Engineer: The target is a TetR family transcriptional regulator from Pseudomonadota.

Target sequence: MSRTSFYWVFEDRDALLNALLGRWKSKNTGNWITRTEVYADNVCEAVLNVFDCWFDDSVFDSPFESAIRGWALQSPEVAREVAEDDRLRIAALIALFERFDYGRATADVRARAMYLAQIGYASTQAREDISIRMMRVADYVEVFTGLKSGDRDLQRFFSRING

Starting binder sequence: PPPPSPEEREKERFKKILRLILIALEVRGNPDERESALDRLERQFPPDGDDPDDNAMLFVIEPVVDSDDPEAAREFKAEVRRILRALDE

This is the structural model for those sequences.
């Protein structure tokens, strides 16, 4: 391939790569941050609002997330973009926990634990039935918040995901 | 006219890729048509190619096409059309 062909091909591919990254950032990071900012009466409800990202691919596109992260293993440029969006998503979760009076140190750990669980789940891509995942919701909320969910909050979440 | 240079052939391949992405997004509600469009798209990435970014790009495009999010699909179509117009200039 000539020098001219090499530069032209990479420039056009960069445009498509940037469009794909832009869509990924706008959808997955944008919706994650929006969900962390949804009004909630308590931290369990706030965490359940973020769980929309776990259970609704139209909110957080898990196959797309997995594909982008796979791409990052081979591309330092994509890896840098993923790391920046990881930072933004974690910061939004820390702010969520701090709004409910968690101290900064515990908010950081809880936010990271919750986020890494989400990304780990997205990377394994639907290895479990959604009904099995739904059975664990209350226990996951307790793991991340240290508090038991109210039955009303759980029923509103189940109705939202199933309806 | 003279035969296309390697650069012109690669530009035309990339334009074809962009057009096939638009087709795949348009037919995404029909599984048979979507599968056909994705098959045509895969053929633009030669099997003997060893460019890791080509392989990664195809792998990323498929979930975007399969996404059940009409607004995001419209936004991505608009961006792909913009890139295609710029290549035609």

Analyst: The structures and outcomes here all come from computational prediction, with no binding measured.

Engineer: Would I21E make the binder better?

Analyst: Probably not; it looks worse, so we keep the starting design. The mutation puts a charge in place of a hydrophobic side chain in binder helix 1. Neither version can be placed reliably on the target, so contacts cannot explain the difference.

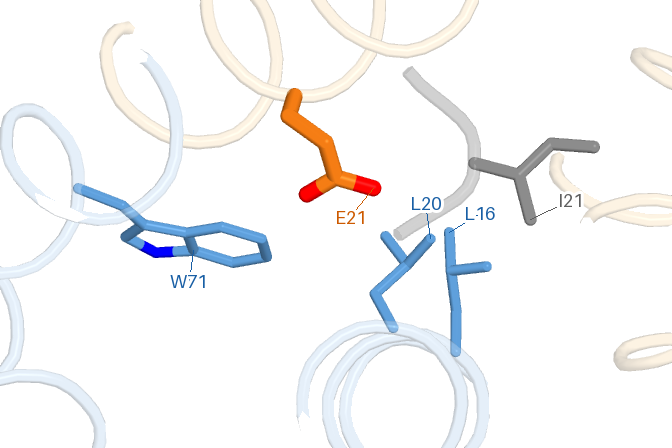
I21E near target L16, L20 and W71, with the old binder laid onto the new pose, the old side chain gray, the new one orange and target residues blue. These views use one predicted model apiece and draw its polar contacts as dashes; only those that persist from model to model count as bonds in the text.

Engineer: If P63A were the only difference from the starting design, would binding remain the same?

Analyst: No, it is predicted to increase, making this the best design so far. The binder now settles on the target, although its A63 makes no consistent contact. Proline lacks the backbone NH that a helix uses for hydrogen bonding, so alanine may help by steadying helix 3.

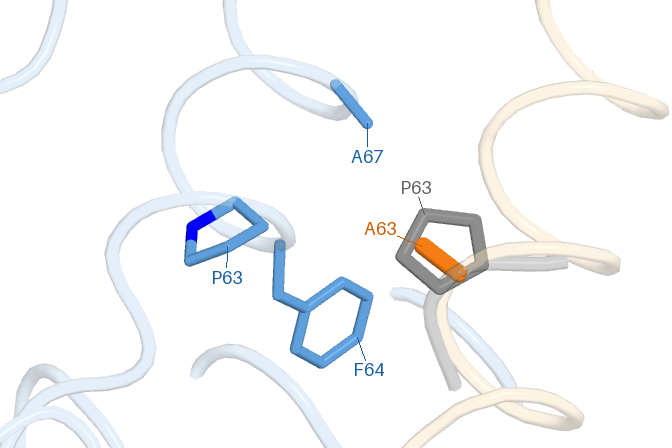
Binder mutation P63A with target P63, F64 and A67.

Engineer: Compared with the best design so far, does I61E improve binding?

Analyst: No, predicted binding falls sharply, and we keep isoleucine. In binder helix 3, I61 rests against target L20, whereas the glutamate version has no dependable placement. Burying a charge against leucine is probably too costly.

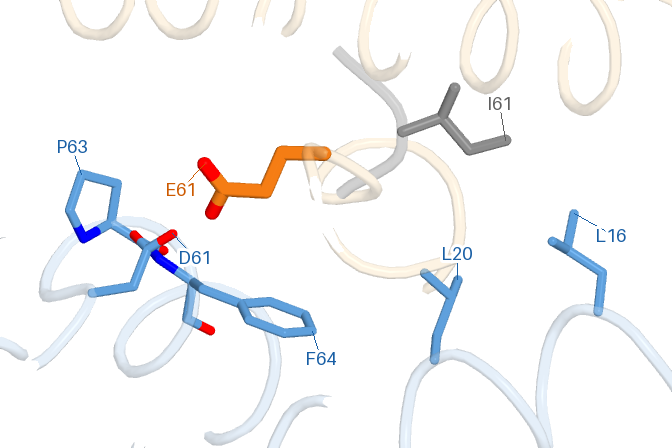
I61E with target L16, L20, D61, P63 and F64.

Engineer: Would F14W/F76L make the binder better?

Analyst: Probably not; it looks worse, and both are dropped. Binder F14, in helix 1, lies against target D12, R13 and L16, while F76, in helix 4, covers target L16, A19 and L20. With one ring enlarged and the other replaced by leucine, the binding position becomes uncertain. Either change could be responsible.

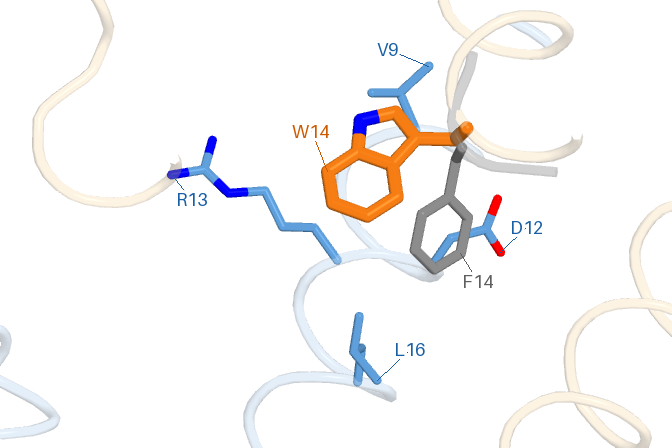
F14W with target V9, D12, R13 and L16.

Engineer: With D51H/M57Y as the only difference, would binding stay the same?

Analyst: No, it is expected to decrease, so neither stays. Binder D51, in a loop, only grazes target R13, but M57 in helix 3 nestles among target R13, L16 and W71. The variant finds no clear fit. A rigid tyrosine may suit that space less than flexible methionine, though losing the aspartate's charge could also matter.

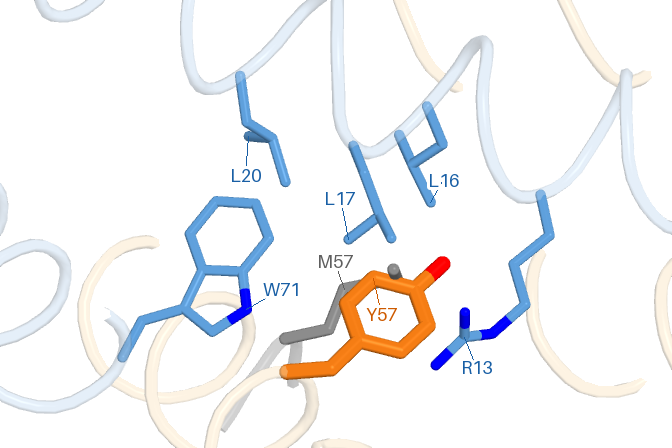
M57Y with target R13, L16, L17, L20 and W71.

Engineer: Does E10N/E79D improve on the best design so far?

Analyst: Yes, predicted binding improves greatly, and both mutations carry forward. In binder helix 1, E10 lay against target V9, and N10 now meets target Y7. In helix 4, D79 keeps the glutamate's contact with target A19 and adds a salt bridge to target R23. The whole binder shifts, bringing its R13 against target F6, and its F14 and F45 against target W8. The new charge pair and aromatic contacts plausibly both help, but this step cannot divide the credit between the mutations.

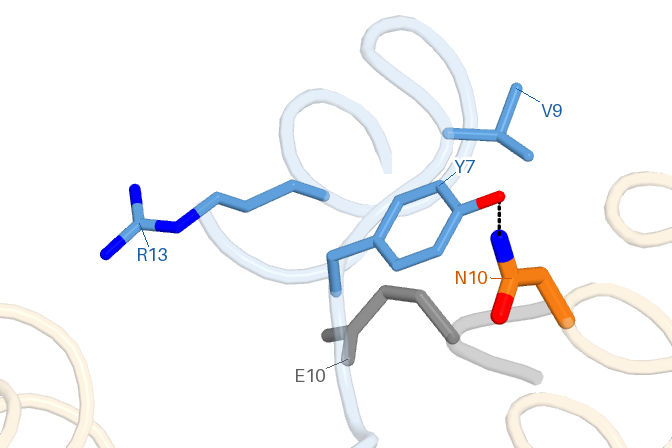
E10N with target Y7, V9 and R13.

Engineer: Would D79L make the binder better?

Analyst: Probably not; it looks far worse, so D79 stays. Leucine cannot replace the aspartate's salt bridge to target R23, and the binder no longer docks reliably. This suggests the charge matters more here than extra hydrophobic surface beside target A19.

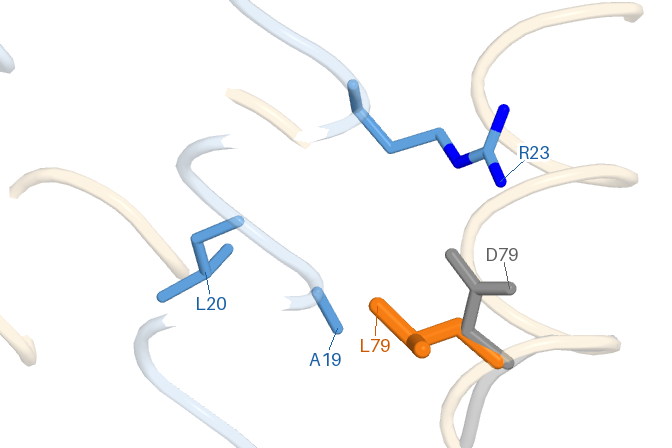
D79L near target A19, L20 and R23, with the variant laid onto the earlier design's pose.

Engineer: If V60R were the only change, would binding remain the same?

Analyst: No, it is predicted to drop steeply, and we keep valine. From binder helix 3, V60 sits in a hydrophobic pocket formed by target L20, F64, A67, I68 and W71. Arginine is probably too long and too polar for it, and no trustworthy placement remains.

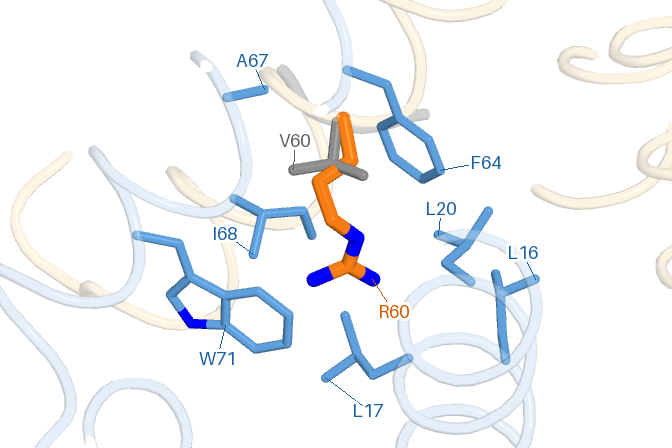
V60R with target L16, L17, L20, F64, A67, I68 and W71.

Engineer: Against the best design so far, does E75D improve binding?

Analyst: No, predicted binding is on a par, so E75 remains. Either acid at this position in binder helix 4 lies against target R23 and forms a salt bridge with it, which may explain the tolerance. Binder M57 loses contact with target W8, at no evident cost.

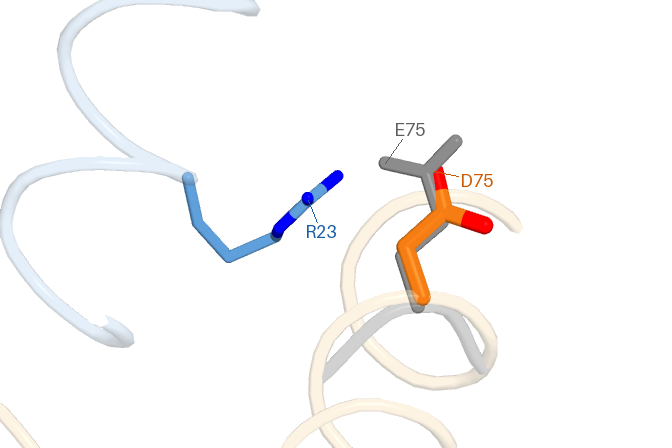
E75D with target R23.

Engineer: Would F76V make the binder better?

Analyst: Probably not; it looks much worse and is discarded. Binder F76 spans target L16, A19, L20 and R23, while valine reaches only L20. Binder I83 picks up target L16, but I21 loses it, and binder D53 loses a hydrogen bond to target W71. The large ring seems to support the interface beyond its own contacts.

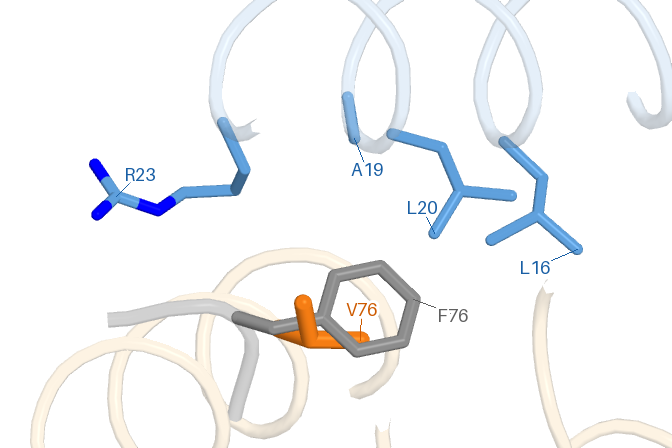
F76V with target L16, A19, L20 and R23.

Engineer: If F59L/D79E were the only difference, would binding hold steady?

Analyst: No, it is predicted to decrease, and neither is kept. In binder helix 3, F59 rests on target A67, which leucine only brushes. E79 still meets target A19 but lacks the salt bridge to target R23. Binder A63 and A72 gain contacts with target F64 and R23 respectively, while binder E75 loses its close fit against R23 and F76 loses target L16. The missing salt bridge is a plausible cause, but the two mutations are not separated here.

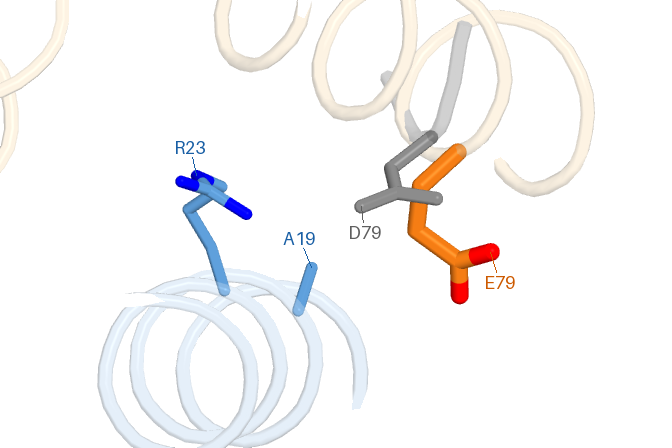
D79E with target A19 and R23.

Engineer: Compared with the best design so far, does I61V bind better?

Analyst: No, modelled binding declines, so I61 stays. Valine still touches target L20, but binder R13 loses its contact with target F6. The smaller side chain may seat the binder a little differently, although the contacts explain this only partly.

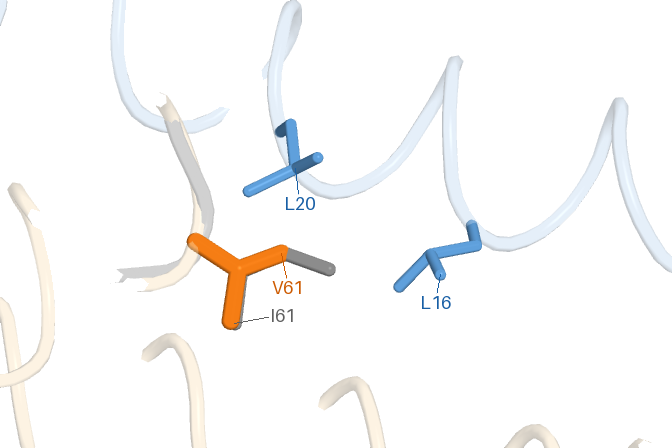
I61V with target L16 and L20.

Engineer: Would A56V make the binder better?

Analyst: Probably not; it looks far worse, and we keep alanine. A56, in binder helix 3, sits against target W71, and with valine the binder has no settled position. There may be no room for a branched side chain against that ring, and valine also favors helices less.

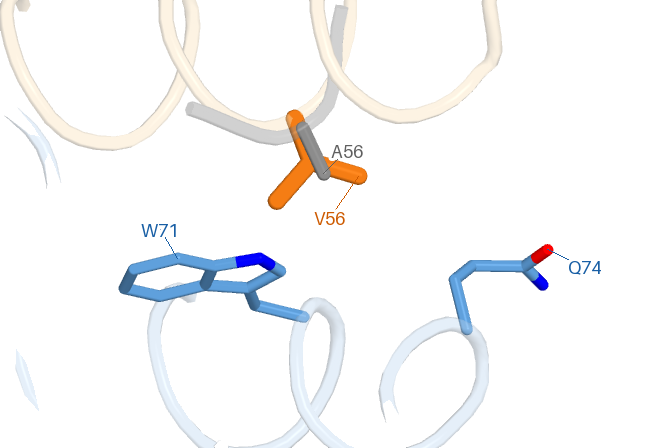
A56V with target W71 and Q74.

Engineer: With F59S alone, would binding remain the same?

Analyst: No, it is predicted to increase, and this becomes the best design so far. Serine only skims target A67, where the binder's phenylalanine made firm contact. That contact is evidently dispensable, but the contacts do not explain the gain. Leucine made similarly light contact in a design that fared worse, though that one also carried D79E.

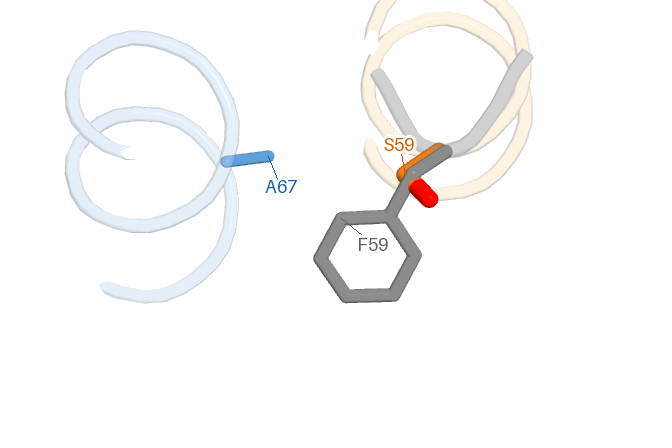
F59S with target A67.

Engineer: Does P52H/V60F improve on the best design so far?

Analyst: No, predicted binding is much weaker, and both are dropped. Binder P52, early in helix 3, touches target Q74, and V60 fills the hydrophobic pocket between target L20 and W71. The variant cannot be placed with confidence. Phenylalanine may overfill the pocket, which would agree with V60R, but P52H could contribute too.

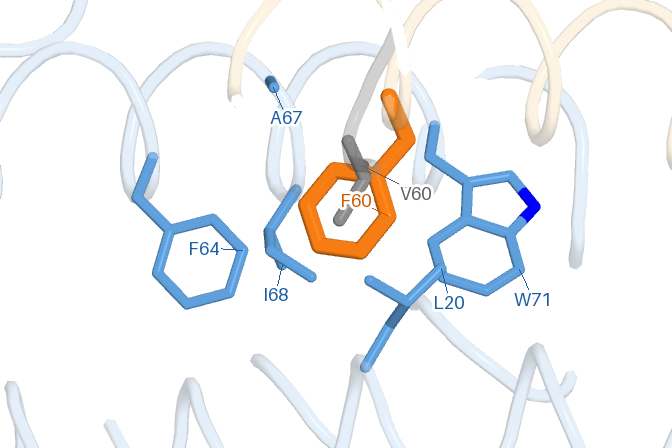
V60F with target L20, F64, A67, I68 and W71.

Engineer: Would F14V/D53N make the binder better?

Analyst: Probably not; it looks far worse, so neither carries forward. Binder F14 touches target W8, D12 and L16, and valine retains only D12. In binder helix 3, D53 forms a salt bridge with target R13 and hydrogen bonds with target W71, including its backbone. Neutral asparagine hydrogen bonds to both residues but loses the salt bridge and the backbone bond. Binder L87 gains target D12, while binder P46, D54 and M57 lose close contact with target F6, W8 and L17 respectively. Losing either the ring or the charge could account for this.

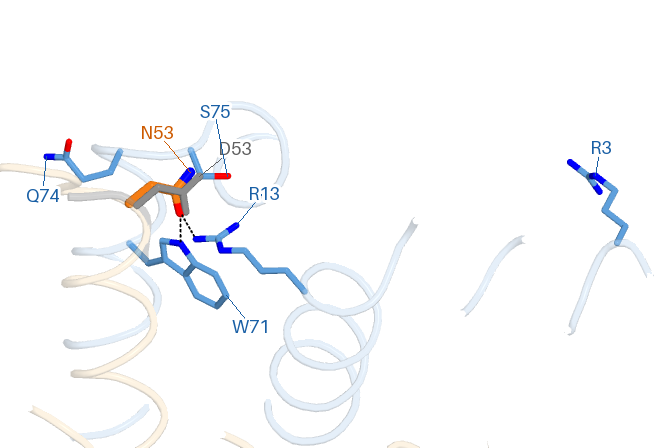
D53N with target R3, R13, W71, Q74 and S75.

Engineer: If S36A were the only difference, would binding remain the same?

Analyst: Yes, it is predicted to stay about the same, so S36 is retained. Neither serine nor alanine at this position in binder helix 2 makes lasting contact with the target, which probably explains the indifference.

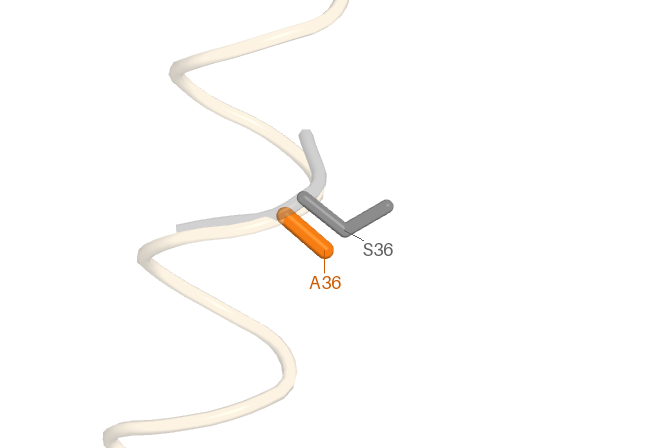
S36A, with no target residue close enough to be drawn.

Engineer: Which design is best overall?

Analyst: The one carrying E10N/F59S/P63A/E79D. It is predicted to bind far better than the start, with a confidently modelled interface.

Final binder sequence: PPPPSPEERNKERFKKILRLILIALEVRGNPDERESALDRLERQFPPDGDDPDDNAMLSVIEAVVDSDDPEAAREFKADVRRILRALDE

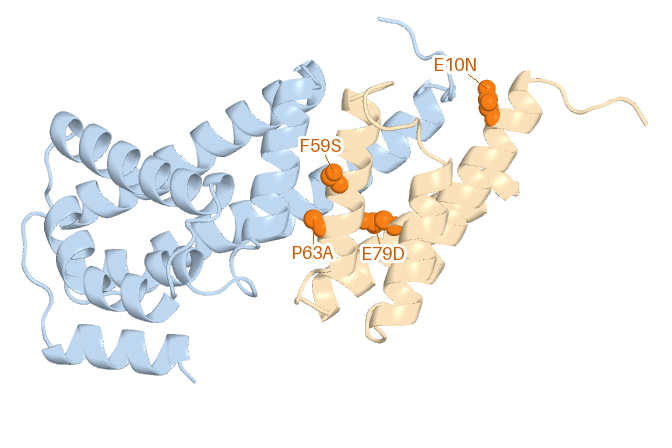
The final complex, with the target pale blue, the binder pale orange and side chains that differ from the start as orange spheres.

Engineer: What does this target want from a binder?

Analyst: The predictions favor a closely fitted hydrophobic center. Binder helix 3 supplies small A56 against target W71, compact V60 in the pocket beside it, and I61 on target L20. Binder F76 covers target L16, A19, L20 and R23. Binder M57 and F14 extend the patch to target W8, though they were changed only alongside other mutations.

Around that center, the predictions favor acids facing the target's arginines: aspartate at binder 79 and either acid at 75 for R23, and, less directly tested, D53 with D54 for R13. They also favor alanine over proline at binder 63, serine over phenylalanine at 59, and N10 in combination with D79. They argue against charges at binder 21, 60 and 61, extra bulk at 56 and probably 60, smaller side chains at 61 and 76, and giving up the salt bridge from 79.